# Mutating a nanobody against Cas6/Cse3/CasE

The target was the type I-E CRISPR-associated protein Cas6/Cse3/CasE from Selenomonas.

Target sequence: MYLSKFHLDIRNVMMRKCLADCQIMHRSVQRLFHCSREESGTLYRIDTQRLNIYIWSKIAPDITDIPEGMELFGVKNLQGMEETLQPGRCFRFDILAAPTKKVPRRGGNSQRRFLRTPAERMDWLRRKGEQYGFAILCVQEGKKDIATGKHDDAHVGRMKDQAVLFQGLLKITQRDLFCKCWRNGLGPGKAYGRGMLLLKAAQV

Starting nanobody, numbered sequentially along the chain: QVQLVESGGGLVRTGGSLRLSCAASGSISSIDLFKWYRQAPGLQREWIATIYNEDFKAYASSVEGRFTGSRENEETVYLYLNNLEPEDTAVYYCEVVIYSTKRSYWGQGTQVTVSS

The predicted pose of the binder on its target:
Amino acid sequence: MYLSKFHLDIRNVMMRKCLADCQIMHRSVQRLFHCSREESGTLYRIDTQRLNIYIWSKIAPDITDIPEGMELFGVKNLQGMEETLQPGRCFRFDILAAPTKKVPRRGGNSQRRFLRTPAERMDWLRRKGEQYGFAILCVQEGKKDIATGKHDDAHVGRMKDQAVLFQGLLKITQRDLFCKCWRNGLGPGKAYGRGMLLLKAAQV
Amino acid sequence: QVQLVESGGGLVRTGGSLRLSCAASGSISSIDLFKWYRQAPGLQREWIATIYNEDFKAYASSVEGRFTGSRENEETVYLYLNNLEPEDTAVYYCEVVIYSTKRSYWGQGTQVTVSS
């Protein structure tokens, strides 16, 4: 796994378009890789306060072909970190996630809706931990985030994707399940800058 | 107004090593990153490394695996040059980038000469 960091130059017209439209940002980020998002395993996370972007990938980004309005800070190789992800280990975590539920619709299809209350969103995160081999020891919900973009069909209007920041402490309970979540991200909206699970070793 | 001083250049034989340093001083805002460039005689200046901190660094393919950057503190960075070849002979420059002021600053350069 690789973690890359870039500065976002808001004076650049293309970068302003990317920040206003998550679909444009997704396509721009993917240009760092010469394959599909499935193959690169690309996730990204925007820090709007500092105007930085973190890009998570299975393969190294092509730093010779950086999209307009992005300026490279560096690339970190995480090849040794997976070995530290052992059951019983605790990590500080940070994730911008999109907690949702499936809701029945007329016509037999379901749709995903953003969970409206902090309690529901916290329950969602704890259920993800049970599914992916981690326990939440403590967690704080931060600011909501809304990503917008054009729908594929212009008649439907703009797409909106809601997310919240979770920060806290987790304990790994099942290594293989947790490593999948750590590599691939957690929850929906990955193509729009959601689901990147950032970890830092906890001081014990 | 930031002032940069590169040092650590010199004459070294093929396969040798050097440590370059870049120290910033003056009225310093928060420095976002350090960049290293080199310029061989008659050629254009070439980017070789970007150093944000110990976690985030990048290198040009021509030096990757041989050169390593390290940021000592907010104002100082090192570039370790290993397994030097005659083609690495150049003046090495440091650039400091400060995004809050949209300014960058350059040092005077330090000469590295690699003999066969």
């Amino acid at each position: 796994m690789y973690l890359s960091k870039f500065h976002l130059d808001i004076r650049n017209v293309m970068m302003r378009k990317c920040l206003a439209d998550c679909q444009i940002m997704h396509r721009s980020v993917q240009r760092l890789f010469h394959c599909s998002r499935e193959e690169s395993g690309t996730l990204y996370r925007i820090d709007t306060q500092r105007l930085n972007i973190y890009i998570w990938s299975k393969i190294a980004p092509d730093i010779t072909d950086i999209p307009e309005g992005m300026e490279l800070f560096g690339v970190k190789n995480l090849q040794g970190m997976e070995e530290t992800l052992q059951p019983g280990r605790c990590f500080r975590f940070d994730i911008l996630a999109a907690p949702t539920k499936k809701v029945p619709r007329r016509g037999g299809n379901s749709q995903r809706r953003f969970l409206r209350t902090p309690a529901e969103r916290m329950d969602w995160l704890r259920r993800k931990g049970e599914q992916y081999g981690f326990a939440i020891l403590c967690v704080q919900e931060g600011k909501k985030d809304i990503a917008t973009g054009k729908h594929d069909d212009a008649h439907v209007g703009r797409m909106k994707d809601q997310a919240v920041l979770f920060q806290g402490l987790l304990k790994i309970t099942q290594r293989d399940l947790f490593c999948k979540c750590w590599r691939n991200g957690l929850g929906p909206g990955k193509a729009y800058g959601r689901g990147m699970l950032l970890l830092k070793a906890a001081q014990v | 107004q930031v002032q940069l001083v590169e040092s650590g250049g010199g004459l070294v034989r093929t396969g040798g090593s050097l440590r370059l340093s870049c120290a910033a001083s003056g009225s310093i805002s928060s420095i976002d990153l350090f960049k290293w460039y080199r310029q061989a005689p008659g050629l254009q200046r070439e980017w070789i490394a970007t150093i944000y901190n110990e976690d985030f660094k990048a290198y040009a393919s021509s030096v990757e695996g041989r050169f390593t950057g390290s940021r000592e503190n907010e104002e100082t960075v090192y570039l370790y040059l290993n397994n030097l070849e005659p083609e690495d002979t150049a003046v090495y420059y440091c650039e400091v980038v400060i995004y809050s002021t949209k300014r960058s600053y350059w040092g005077q350069g330090t000469q590295v000469t690699v003999s066969s």

Every structure and binding effect described here was computed rather than measured.

## 1. F56N

In the starting nanobody, our first reference, F56 of CDR2 lay against target L3, S4, K5, Y54, G74 and K76. The predicted affinity of F56N came out far behind. No reliable pose emerged, probably because a small amide cannot cover the strand surface that the ring did.

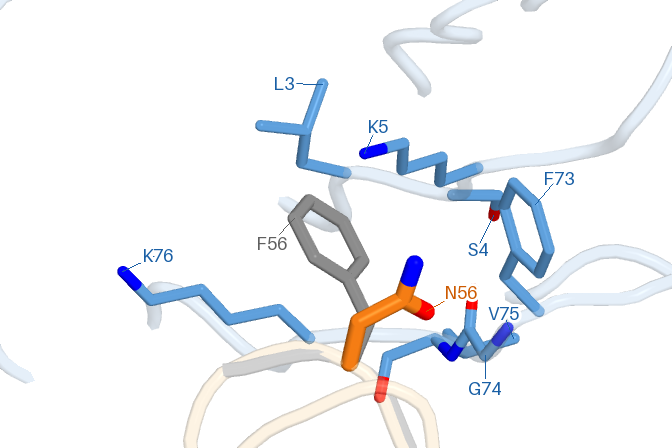
F56N laid onto the reference pose near target L3, K5, G74 and K76, with the old side chain gray, the new one orange and target residues blue. Each close-up shows one of several predicted models, with close polar atoms joined by dashes; only those that persist from model to model count as bonds in the text.

## 2. Y52F+D55N+Y59H

Binder Y52 hydrogen-bonded to target K5 and packed against K5 and F73, D55 formed a salt bridge with target K76, and Y59 grazed target I63. Predicted recognition deteriorated sharply, leaving no dependable pose. Removing both a hydroxyl and a charge may have left the two target lysines poorly partnered.

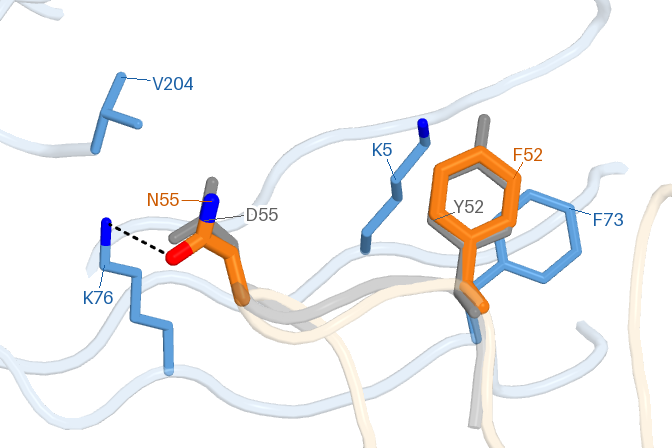
Y52F and D55N with target K5, F73 and K76.

## 3. D55G+K57E+K102R

Besides D55, this mutant changed K57, whose backbone hydrogen-bonded to that of target V75, and CDR3's K102, which paired with target D9 and lay against the like-charged R11. The complex was predicted to form far less readily, and its geometry was uncertain. Losing the bridge to target K76 was one possible cause.

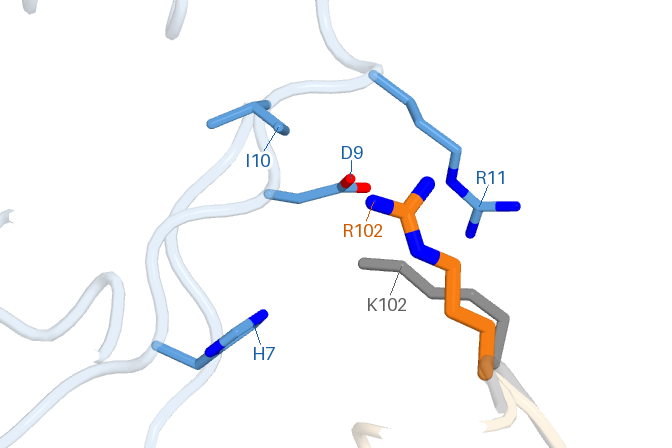
K102R laid onto the reference pose near target D9 and R11.

## 4. K57G+Y59V+Y99N

Binder K57 and Y59 changed along with Y99, which rested on target H7, E71 and F73 and hydrogen-bonded to E71. Predicted affinity fell well short of the reference, without a credible pose. Glycine may have loosened the backbone pairing, and asparagine offered little packing surface.

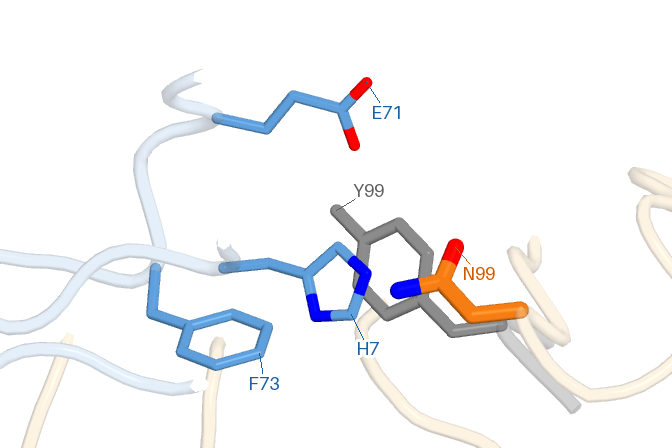
Y99N laid onto the reference pose near target H7, E71 and F73.

## 5. Y52H+Y99H+K102I

This mutant replaced both binder tyrosines touching target F73, plus the lysine paired with target D9. Predicted recognition improved, and it became the reference.

H52 kept the hydrogen bond to target K5 and H99 the one to E71, both still touching F73. I102 gave up the salt bridge but stayed against target R11, while binder L33 and K35 gained packing and a salt bridge, respectively, with target E71. Histidine plausibly supplied a ring and a polar group in less space, though no mutation could be credited yet.

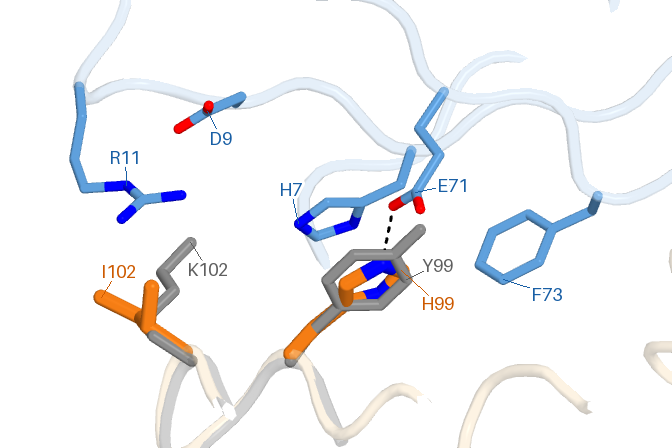
Y99H and K102I with target H7, D9, R11, E71 and F73.

## 6. L33V

In CDR1, L33 leaned on target E71 and F73. With valine, the complex was predicted to form more readily, and L33V joined the reference.

V33 touched only F73, and neighboring binder D32 now packed there too. The binder lost K35's bridge to target E71 and A58's packing on target L72. The shorter side chain may have let CDR1 settle around the phenyl ring.

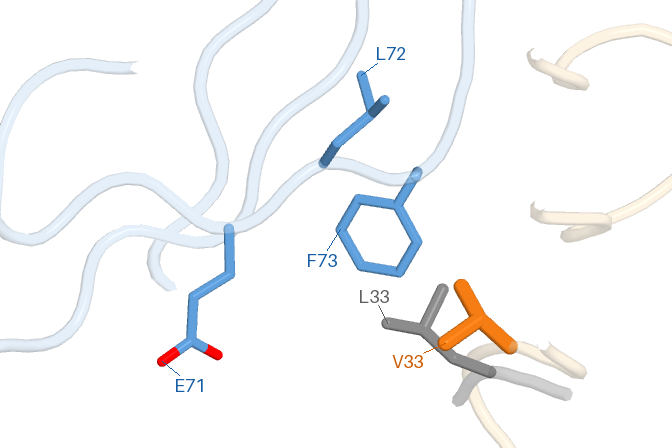
L33V with target E71, L72 and F73.

## 7. V33L+F56S+A58M

Binder V33 touched target F73, F56 covered its strand patch, now including F73, and A58 skimmed target I63, L72 and G74. This mutant trailed the reference badly in predicted affinity and had no reliable pose. It undid L33V and removed the ring at 56, both separately unfavorable, so methionine's effect remained unknown.

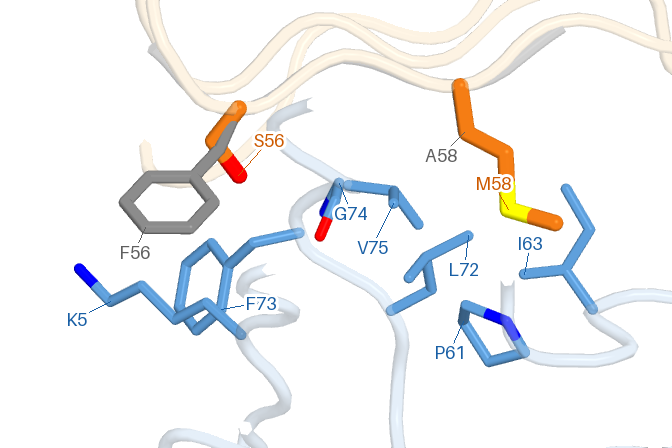
F56S and A58M laid onto the reference pose near target K5, I63, L72 and G74.

## 8. D55E

Binder D55 both packed against target K76 and paired with its charge. Predicted recognition continued essentially unaltered, and the reference kept aspartate. E55 held the salt bridge without the packing, while binder T50 and A58 settled against target F73 and L72. Charge seemed to matter more than length here.

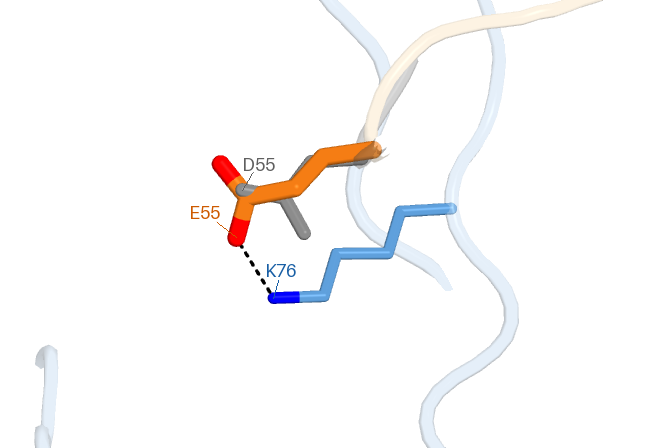
D55E with target K76.

## 9. V33Y+H52M+H99R

All three original binder residues touched target F73, with H52 also hydrogen-bonded to target K5 and H99 to E71. The modelled complex formed much less readily, with no trustworthy arrangement. Larger side chains may have crowded F73, and methionine could not replace histidine's hydrogen bond.

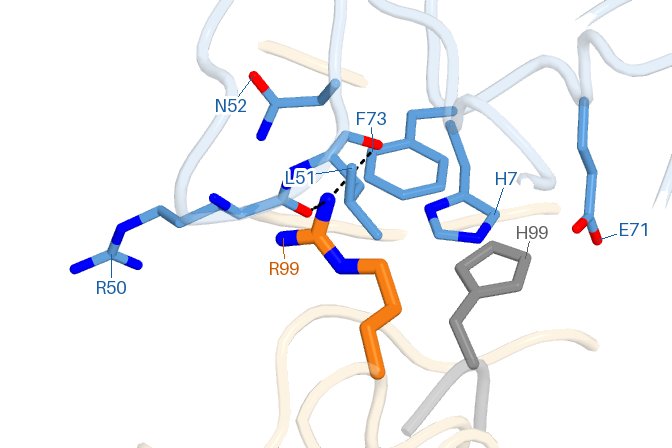
H99R with target H7, E71 and F73.

## 10. D55T+F56R+Y59L

These mutations replaced the binder's acid at target K76, the ring beside it and a light contact with target I63. Predicted affinity came out far below the reference, and the pose was unresolved. Dropping an acid and adding arginine near target K5 and K76 was probably a poor electrostatic match.

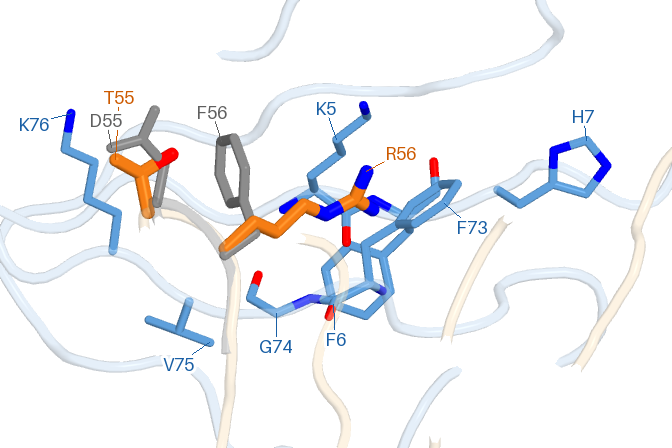
F56R and D55T laid onto the reference pose near target K5, G74 and K76.

## 11. D55T+F56N+K57R

These consecutive binder positions supplied the bridge to target K76, the broad strand packing and the backbone bond to target V75. Recognition was predicted to deteriorate severely, with no convincing pose. F56N had been costly alone and might have sufficed here.

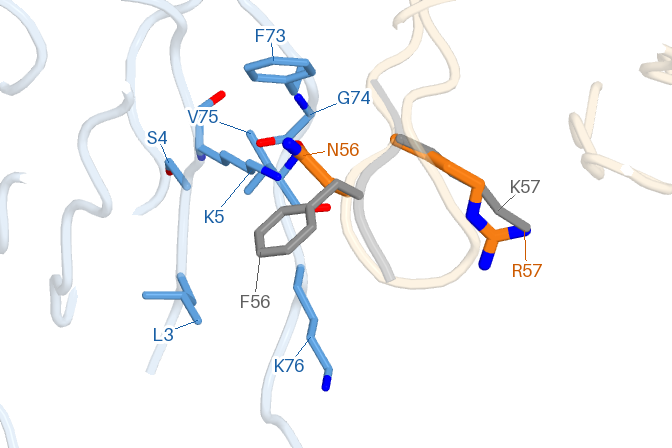
F56N and K57R laid onto the reference pose near target K5, V75 and K76.

## 12. H52E

Binder H52 hydrogen-bonded to target K5 and rested on F73. With glutamate, the complex was predicted to form far less readily.

Yet E52 made a salt bridge with K5 and packed against both residues, and binder K35 regained its bridge to target E71. Binder D32 lost its packing on target F73, and H99 its packing on E71. Perhaps desolvating a carboxylate beside a phenyl ring cost more than the ion pair returned.

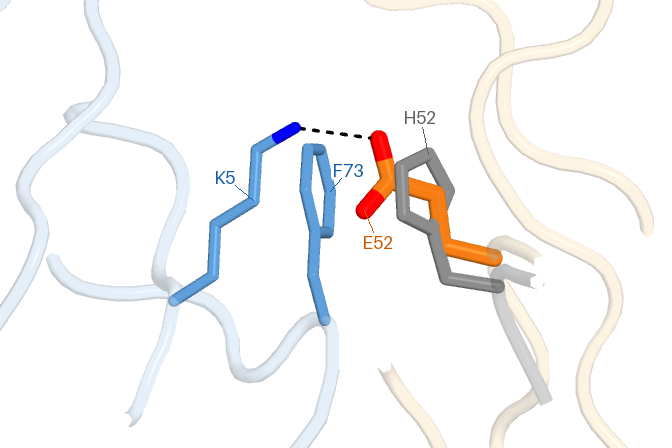
H52E with target K5 and F73.

## 13. D55N+K57L+A58S

Binder D55 paired with target K76, K57 bonded to the V75 backbone, and A58 sat at the interface's edge. In predicted affinity, the mutant finished far behind.

L57 kept the backbone bond, S58 stayed marginal, and N55 hydrogen-bonded to target K76. The lost salt bridge was the likeliest cause, consistent with glutamate being tolerated, but it was not isolated.

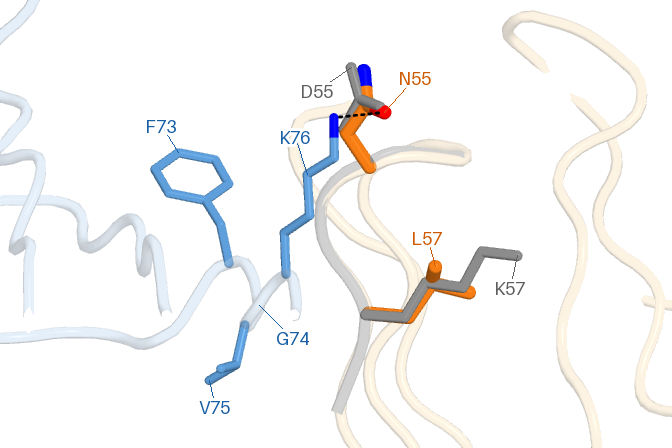
D55N and K57L with target V75 and K76.

## 14. D55S+A58P+Y59F

The binder's partner for target K76 changed with two residues that only brushed the target, both near its I63. Predicted recognition worsened greatly, and no pose was reliable. Besides the missing charge, proline may have distorted the backbone next to the bond with target V75.

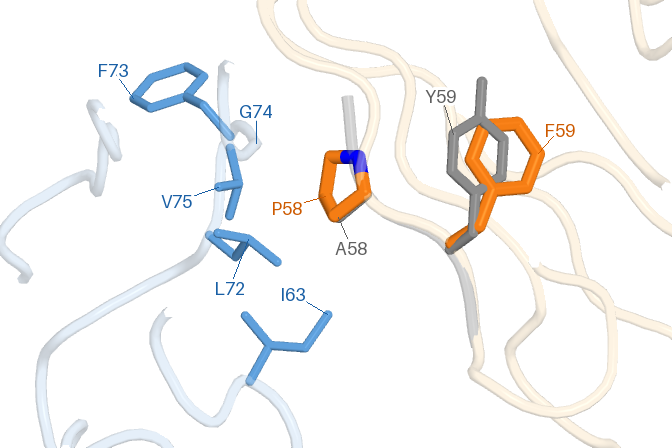
A58P and Y59F laid onto the reference pose near target I63, L72 and V75.

## 15. H52Y

This mutation restored tyrosine where binder H52 met target K5 and F73. The complex was expected to form much less readily, suggesting that histidine had contributed to mutant 5's gain.

Y52 kept the hydrogen bond and packed against both residues, so its own contacts did not explain the drop. As with H52E, binder K35 regained target E71 while D32 came off target F73, hinting that compact, neutral histidine allowed a better seating.

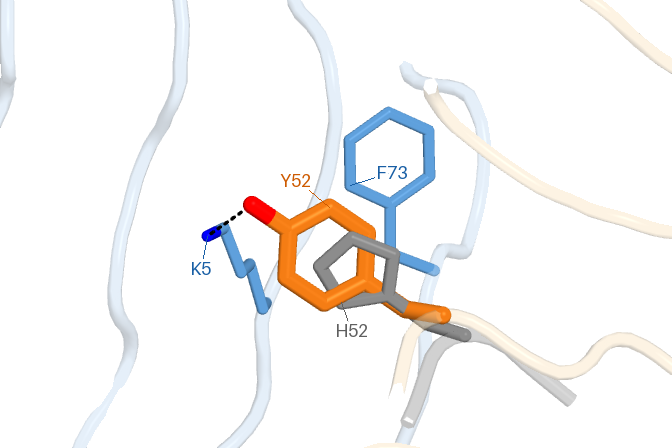
H52Y with target K5 and F73.

## 16. T50Q+H99Y+I102K

Binder T50 scarcely reached target L72 and F73, H99 contacted target H7, E71 and F73, and I102 lay against target R11. Predicted affinity came out ahead, making this the reference.

Q50 packed on target L72 and hydrogen-bonded to the backbone of L72 and F73. Y99 added L72 packing and bonded to that residue's backbone instead of E71. K102 recovered the bridge to target D9, and binder S100 gained a backbone hydrogen bond to target R11. Longer polar side chains probably satisfied the strand's exposed backbone, though the credit could not be divided.

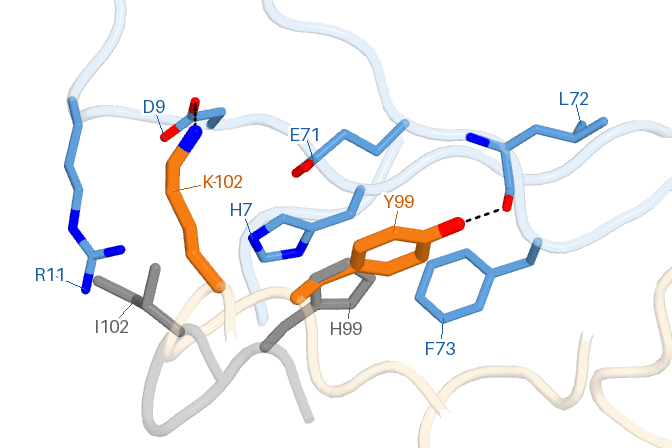
H99Y and I102K with target H7, D9, R11, L72 and F73.

## 17. V33L+Q50T+T101E

Binder V33 packed on target F73, Q50 held the L72 and F73 backbone, and T101 grazed target R11. Predicted recognition deteriorated markedly.

L33 still touched F73, but T50 made only glancing contact and E101 found no steady partner. Binder D32 left target F73, F56 lost its packing on K76, and Y99 switched its hydrogen bond back to E71. Losing the backbone bonds and restoring leucine's bulk probably both contributed.

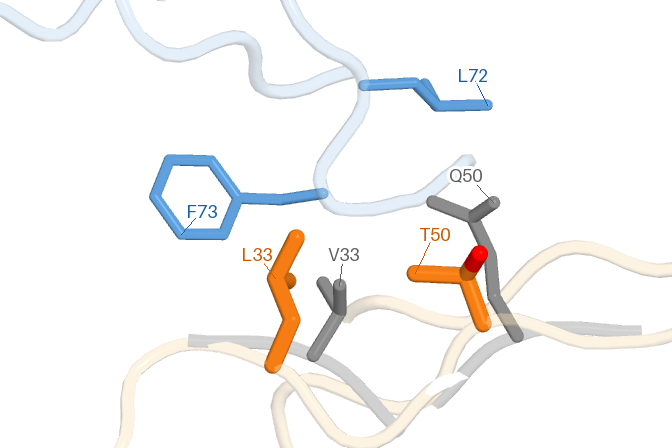
Q50T and V33L with target L72 and F73.

## What the predictions favor

Mutant 16 was the best overall, with a confidently modelled interface and predicted binding far better than the start. Its net changes were L33V+T50Q+Y52H.

Final nanobody: QVQLVESGGGLVRTGGSLRLSCAASGSISSIDVFKWYRQAPGLQREWIAQIHNEDFKAYASSVEGRFTGSRENEETVYLYLNNLEPEDTAVYYCEVVIYSTKRSYWGQGTQVTVSS

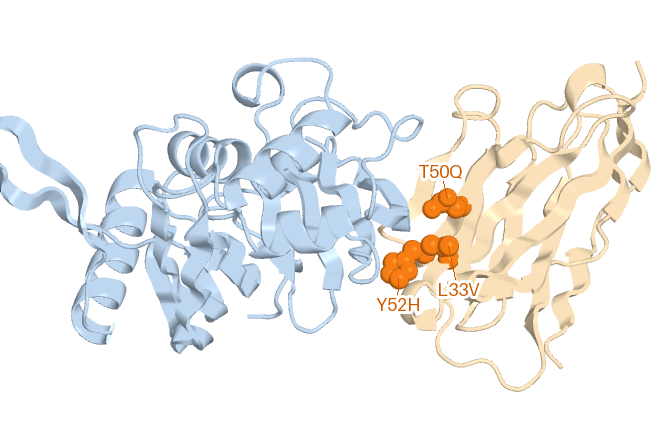
The final complex, with the target pale blue, the binder pale orange and side chains that differ from the start as orange spheres.

The predictions favor a binder that grips the target strand from E71 to K76. Around target F73, they prefer compact valine at binder position 33 and histidine at 52, which also bonds to target K5. The strand's backbone is met by binder Q50, Y99 and the main chain of K57. Position 56 appears to need a broad hydrophobic ring, and 55 an acid of either length facing target K76. At the margins, binder W47 covers target I63 and K102 pairs with target D9, although isoleucine also served at 102 in an improved mutant.

They argue against polar replacements for binder F56, extra bulk at 33, tyrosine or glutamate at 52 and, less directly, loss of charge at 55. An added salt bridge did not guarantee better predicted binding, and the fit around target F73 seemed to matter more.